Side-chain changes in a minibinder against homeobox protein HD-8

A leucine in the first helix of homeobox protein HD-8, from Nosematidae, lies against a cluster of side chains from the starting design, an 80-residue helical minibinder. All structures and binding effects here are computed, and none has been measured at the bench.

Target (possibly one domain of the protein): MDEKEYDTVIGLLKLKSMNKSQTPHVKSKKTLKQKRILERVFQITSYPSSITQQDISIILNIPQRSVQIWFQNARHKLKNRTNKDELLDDNNEIPPSVLFKLVNDNKI

Starting binder: SEEEELERLLRLKEFLRREYAYYIVELAMPLVERKRRELGENSPEYKALAKLLSESIEDYRSVERDIRELRERIRRVRAQ

Predicted starting complex, target first:
């Protein structure tokens, strides 16, 4: 690893560390893996049913209200970014086996 | 005070936003492209760097959200 590459990698890791140490308001911390899984679920549906949200909460071990808020925020971000209605309001009930597969497929 | 603490946190997030933007655009994206050309897309070194870049982009987006939320919260505190 050359010096410029080292400085780039270390710089990004330092920024990540500084960002993790500060939270602007009360919330449970989500790991990067949890964020990635939630984003994959969002690609299946922007409106998971309450049952699916509960299953996500259990499988990811985060409060169901935090799951609810995450999807509210994700819908808001997409609507503002694209100026298009790309929100997916079908497939709202995702089988637990699909959710479990998404979680375990993040071993990479 | 609550206002002073929020303003300090906002300045930190604005610093992080600027630094993430610089490191992503000026340093990491050229590095990842160079490693893709030199080592190929299947190289473990390329894959590790590409993952770091992707995670950094997501963190940048999170910082932008934090800035919006902090600005709103400061506005509410100042209105009281």

That leucine is target L15. The binder's first helix runs along target E5 to N19 and reaches the loop beyond, while its second helix meets target V9, L12 and K16. Each variant is built on and compared with the reference, the best design so far, which begins as the starting binder. All changes are in the binder.

Variant 1. Flagging R34Y as probably indistinguishable from the reference in binding. Binder R34, late in the first helix, forms a salt bridge with target D2, whereas the uncharged tyrosine finds no lasting partner. A charge pair so near the target's terminus may be too exposed to water to be worth much. R34 stays.

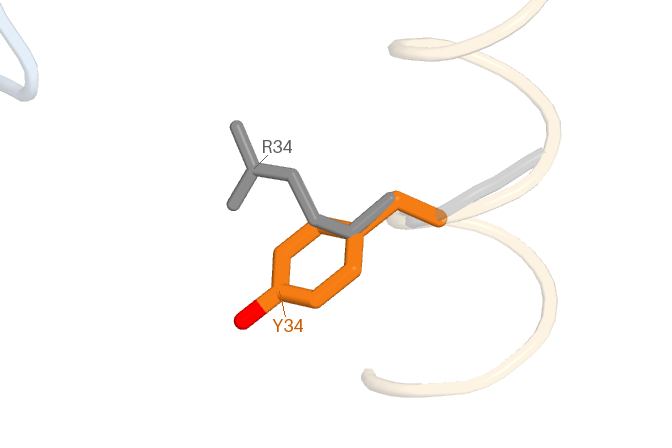
R34Y with the old binder laid onto the new pose and no target residue near enough to draw; close-ups show old side chains in gray, new ones in orange and target residues in blue. In every panel, a dashed line is a polar contact in that particular model; the description keeps to bonds found in a majority of the models.

Variant 2. Checked in silico, E19W looks like a binding upgrade. The glutamate, midway along the first helix, lies against target L15, a nonpolar partner with nothing to offer its charge. Tryptophan keeps that contact and reaches target P96, plausibly burying more hydrophobic surface. Binder Y20 also picks up target L12, and binder Y23 hydrogen-bonds to the backbone of target S97. This variant becomes the reference.

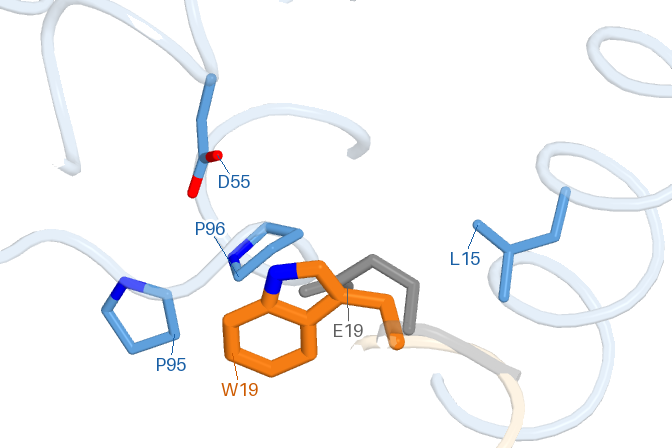
E19W near target L15, D55, P95 and P96, with the old binder laid onto the new pose.

Variant 3. Probably, S56Q leaves the binder holding the target far less tightly. The serine, in the second helix, only grazes target L12, and with glutamine the complex has no reliable placement. The longer polar side chain may crowd a spot with little room, though no new contacts are available to confirm this. S56 stays.

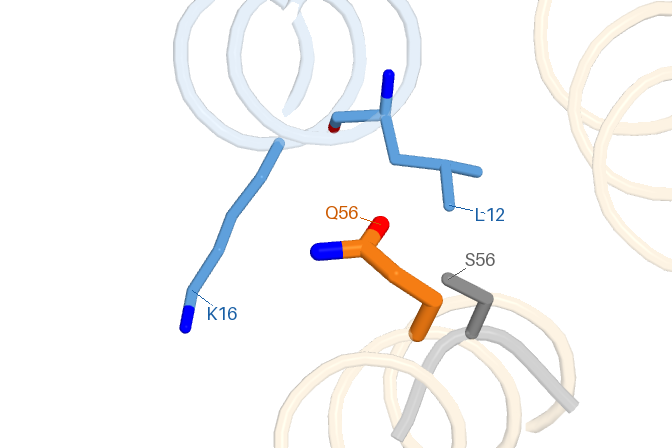
S56Q with target L12 and K16.

Variant 4. Adding Y23R to the binder should make binding much weaker. This first-helix tyrosine covers target T8, G11, L12, L15 and S97 and hydrogen-bonds to the S97 backbone. Glycine has no side chain, so G11 likely leaves a shallow hollow that suits a flat ring. Arginine brings a flexible, charged group to this largely nonpolar patch, and no dependable docking emerges. Y23 stays.

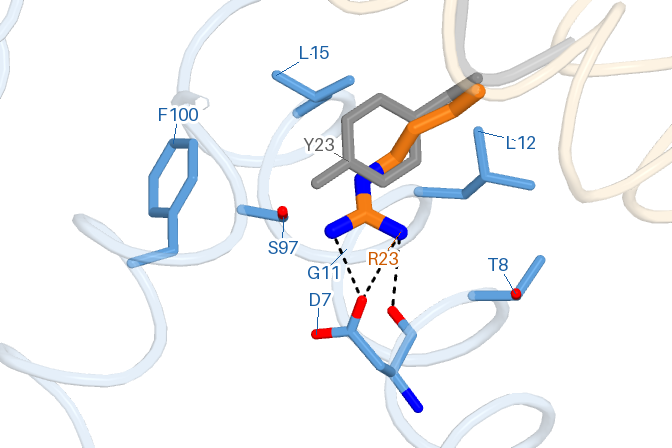
Y23R with target T8, G11, L12, L15, S97 and F100.

Variant 5. As a result of F15W, predicted affinity increases. The first-helix phenylalanine sits against target M18, D55, I58 and I59. Tryptophan keeps the methionine and isoleucines, extends to target F100 and hydrogen-bonds to D55. Indole seems well matched to a greasy pocket with an acid at its rim, since it offers a broad ring and an NH donor. The gain comes despite binder R18 losing its salt bridge to D55, and Y20 and Y23 losing the contacts gained in variant 2. The reference now carries W15 and W19.

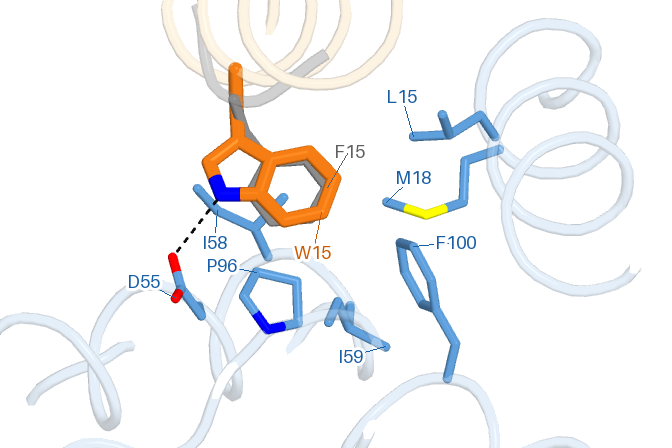
F15W with target L15, M18, D55, I58, I59, P96 and F100.

Variant 6. Flagging L31M, which probably binds about as well as the reference. Leucine and methionine both rest on target E5 and T8 from late in the first helix, so a flexible nonpolar chain of similar size appears to do the same job. The salt bridge from binder R34 to target D2 disappears without evident cost. The reference keeps L31.

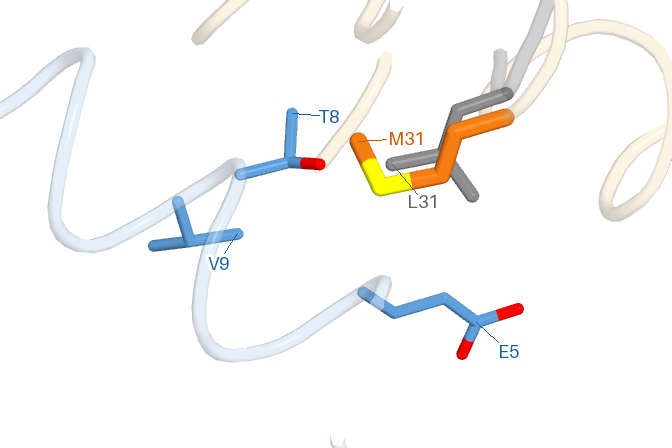
L31M with target E5, T8 and V9.

Variant 7. Checked computationally, L27I looks like a binding downgrade. Both side chains touch target T8, one helical turn beyond binder Y23, so the contacts do not explain the loss. Isoleucine branches next to the backbone and may fit the surface or the helix less comfortably. L27 stays.

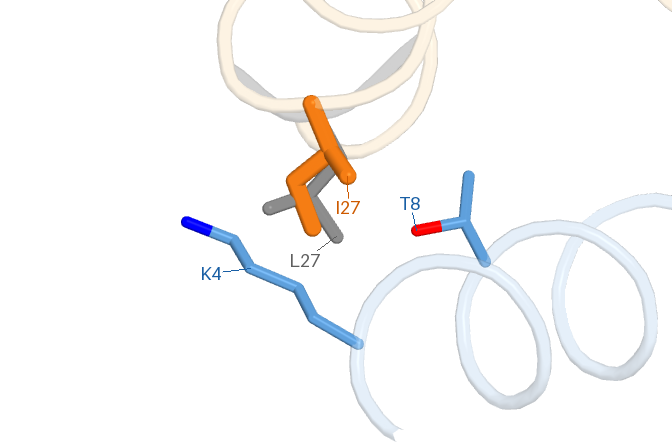
L27I with target K4 and T8.

Variant 8. Probably, R34E leaves the binder holding the target about as tightly. The salt bridge to target D2 goes, and the glutamate makes no persistent contact. Since even charge reversal near this acidic end of the target is tolerated, position 34 seems to contribute little. The reference is unchanged.

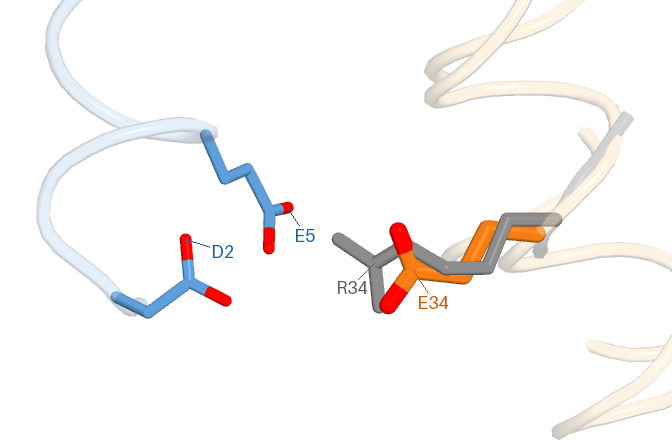
R34E with target D2 and E5.

Variant 9. Adding W15E, W19E, Y23R and L52A together should make binding much weaker. Charges replace the rings that cover target M18, I58, I59, P96 and the patch around G11, while alanine shortens the second-helix leucine resting on target V9 and L12. The model yields no trustworthy complex. Y23R alone was very damaging on an earlier reference, but the shares here cannot be separated. None is kept.

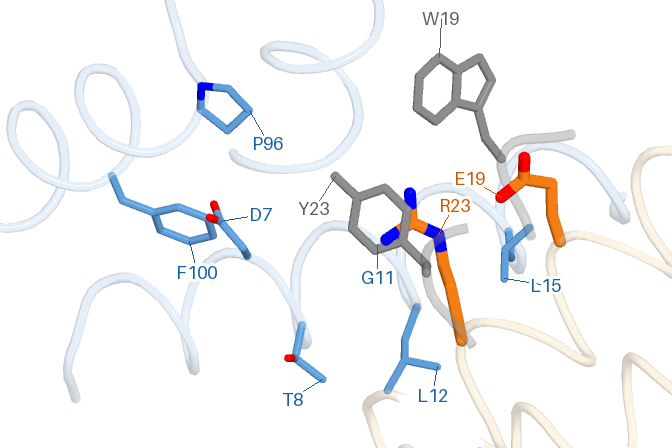
Y23R and W19E with target T8, G11, L12, L15, P96 and F100.

Variant 10. As a result of L52F, predicted affinity decreases. Phenylalanine retains the leucine's contacts with target V9 and L12 and adds target L13. Binder W15 also gains target L15, and binder Y20 and S56 gain target L12. These extra contacts do not account for a loss; perhaps the rigid ring fits awkwardly between the helices. L52 stays.

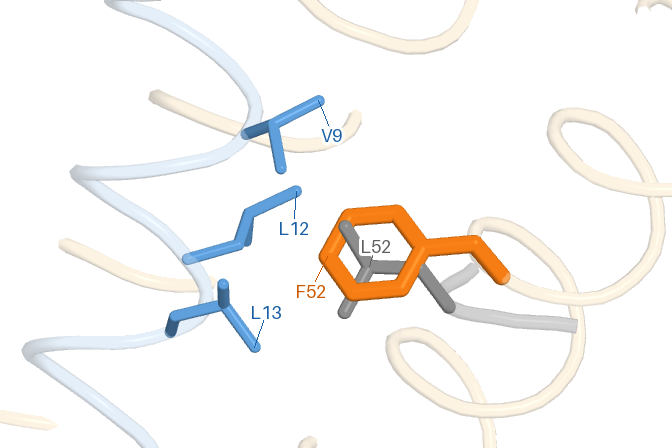
L52F with target V9, L12 and L13.

Variant 11. Flagging L12A, Y23L, L31V and R34L together as probably far looser than the reference. These first-helix changes shorten a leucine that brushes target M18 and I58, remove the ring over target G11, shrink the side chain on target E5 and T8, and remove the charge paired with target D2. No convincing binding arrangement remains. Losing the ring is a plausible cause given variant 4, but it is not isolated. All are dropped.

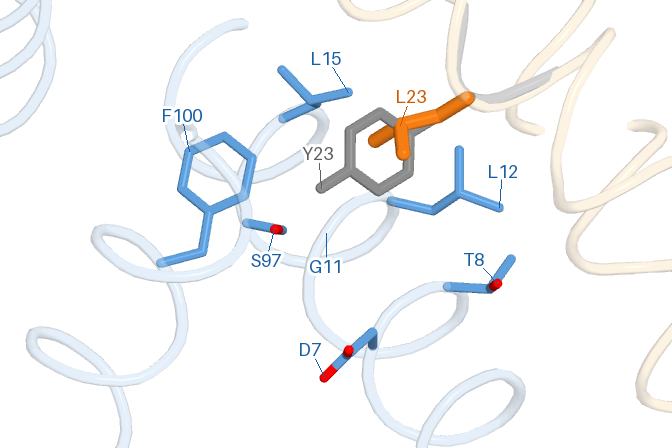
Y23L near target T8, G11, L12, L15 and F100, with the variant laid onto the earlier design's pose.

Variant 12. Checked in silico, the set R8E, L12F, W15E and W19D looks like a major binding downgrade. Early in the first helix, E8 loses the arginine's faint contacts with target T23, P24 and N61, while F12 settles against target M18 and Q22. E15 no longer engages the tryptophan's pocket, D19 keeps target L15 but loses P96, and binder Y23 loses target F100. Putting acids in place of both tryptophans likely outweighs anything F12 adds, although the changes are confounded. The reference stands.

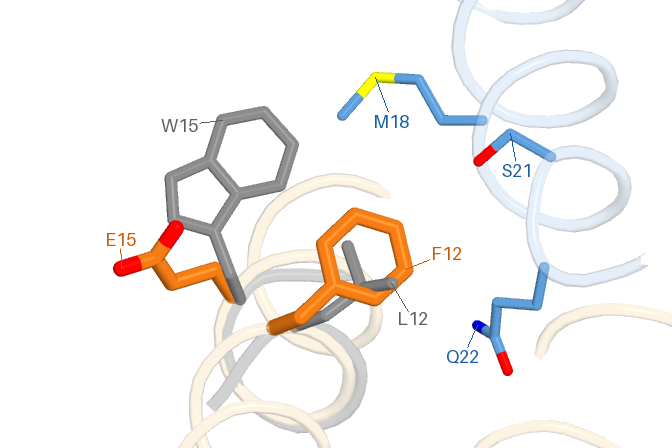
W15E and L12F near target M18, S21 and Q22, with the old binder laid onto the new pose.

Variant 13. Probably, W15F, L27V, R34Y and L52I together leave the binder holding the target far less tightly. The set removes the indole's hydrogen bond to target D55 and the salt bridge to target D2, and puts β-branched residues where leucines meet target T8, V9 and L12. The binder's position becomes uncertain. Variants 5 and 7 suggest costs at positions 15 and 27 that may add up, but no single cause is established. None is carried forward.

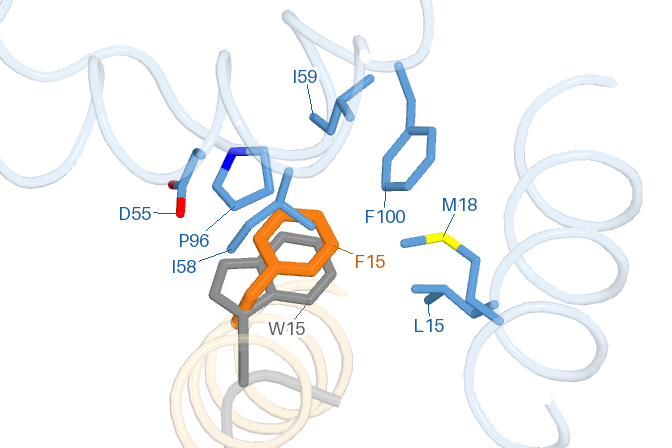
W15F with target L15, M18, D55, I58, I59, P96 and F100.

Variant 14. Adding W19E, a return to the starting residue, should make binding much weaker. Glutamate still touches target L15 but gives up P96. Binder W15, one turn away, gains target L15 while losing target I58, I59 and its hydrogen bond to D55. This suggests that W19 both packs on the target and helps seat its neighbor. W19 stays.

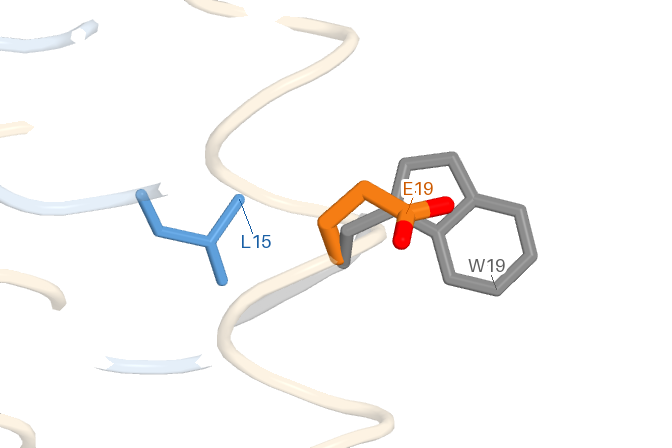
W19E near target L15, with the old binder laid onto the new pose.

Variant 15. As a result of L31F, R34Y, E55K and D59E, predicted affinity falls sharply. In the first helix, rings replace the side chains facing target D2, E5 and T8. In the second, binder E55 and D59 both form salt bridges with target K16; one is reversed in charge and the other lengthened. The complex cannot be placed with any assurance. Repulsion from K16 and crowding at position 31 are both possible, and neither is isolated. The set is dropped.

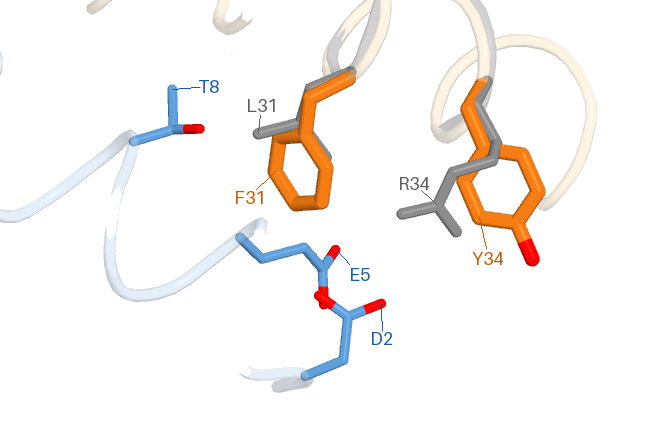
L31F and R34Y near target D2, E5 and T8, with the variant laid onto the earlier design's pose.

Variant 16. Flagging L31Y as probably far looser than the reference. Tyrosine keeps target E5 but loses the leucine's contact with T8. Binder L52 comes off target V9, R34 parts from target D2, and binder E45 leaves the like-charged target E5, while W15 gains target L15. Since methionine is tolerated here, the bulky, rigid ring may be prying this end of the interface open. L31 stays.

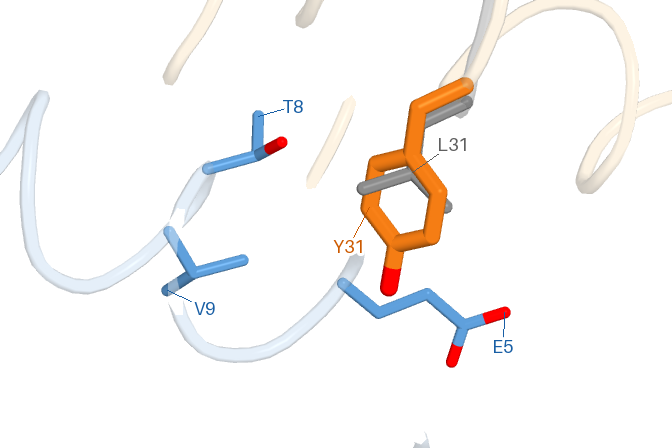
L31Y with target E5, T8 and V9.

Variant 17. Checked computationally, Y23V looks like a severe binding downgrade. The tyrosine spans target T8, G11, L12, L15 and F100, and with valine no credible docking is found. A small nonpolar residue fares poorly here, as did arginine, so the patch appears to need the breadth of a ring as well as hydrophobicity. Y23 stays.

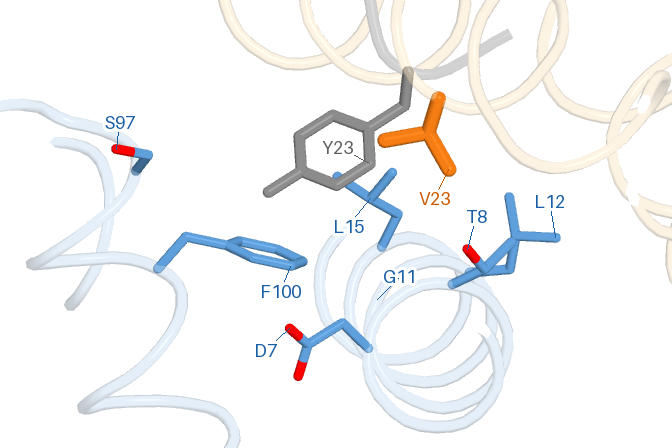
Y23V with target T8, G11, L12, L15, S97 and F100.

Variant 18. Probably, W15E leaves the binder holding the target far less tightly. Glutamate keeps none of the tryptophan's contacts with target M18, D55, I58, I59 and F100. The binder shifts, with W19 losing target P96 and Y23 losing F100. A carboxylate is likely a poor match for both the nonpolar walls and the acidic D55. W15 stays.

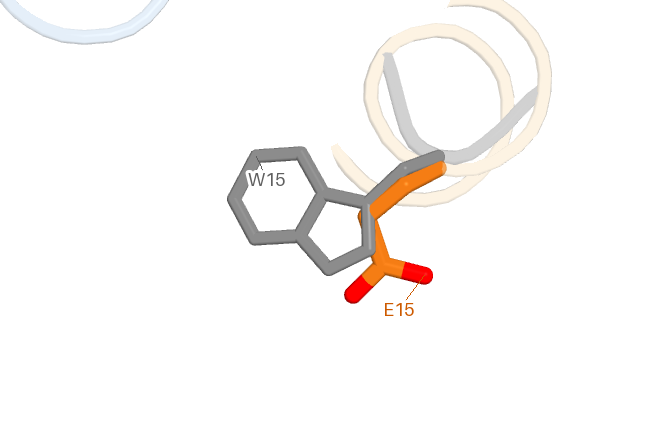
W15E with the old binder laid onto the new pose and no target residue near enough to draw.

Variant 19. Adding L12K, L16I, Y20L and L31M together should make binding tighter. All lie in the first helix. K12 rests on target M18, presumably through its aliphatic stem, where leucine only brushed M18 and I58. I16 keeps target M18 and N19 but releases L15. L20 stays on target L15, giving up the tyrosine's hydrogen bond to the target K16 backbone, and M31 keeps target E5 and T8.

Binder K13 gains a hydrogen bond to the target N19 backbone, W15 packs against target D55, and D59 packs against target K16, while R34 loses target D2. Smaller side chains or altered shapes may let the helices settle closer, but no one change can be credited; L31M alone made little difference. This variant becomes the reference.

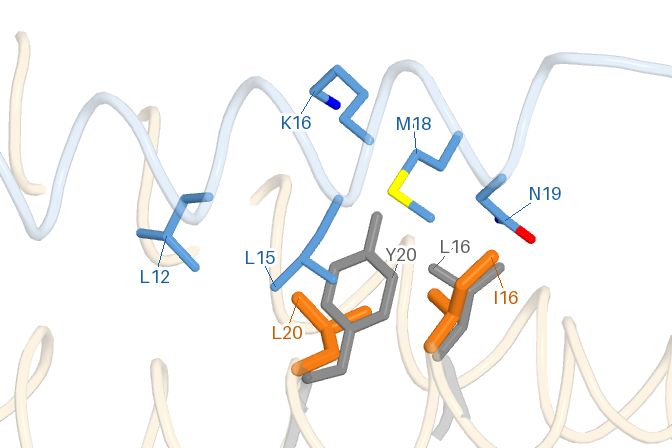
L16I and Y20L with target L12, L15, K16, M18 and N19.

Variant 19 is the best design overall. It carries L12K, F15W, L16I, E19W, Y20L and L31M, and is predicted to bind far better than the starting binder, through a well-defined modelled interface.

Final binder: SEEEELERLLRKKEWIRRWLAYYIVELAMPMVERKRRELGENSPEYKALAKLLSESIEDYRSVERDIRELRERIRRVRAQ

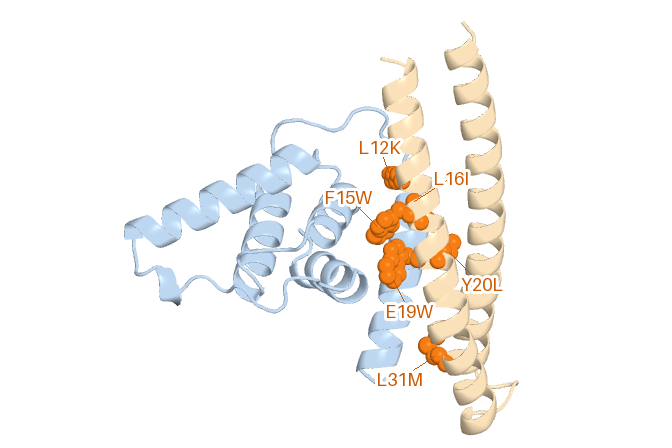
The final complex, with the target in pale blue, the binder in pale orange and side chains that differ from the start as orange spheres.

Against this target, the predictions favor an aromatic core at binder positions 15, 19 and 23. Tryptophan at 15 fills the pocket of target M18, I58, I59 and F100 and hydrogen-bonds to D55. Tryptophan at 19 spans target L15 and P96, and tyrosine at 23 lies over target G11 and its neighbors. Charged replacements fare badly at all three, as does valine at 23.

Around that core, the predictions favor moderate sizes: leucine at binder positions 27 and 52, leucine or methionine at 31, and serine at 56. They disfavor isoleucine at 27, tyrosine at 31, phenylalanine at 52 and glutamine at 56. Binder K12, I16 and L20 are supported only as a group, together with M31. The final model also pairs binder K13 with target N19, K35 with target E5 and D59 with target K16, though none of these is tested alone. The salt bridge from binder position 34 to target D2 appears dispensable.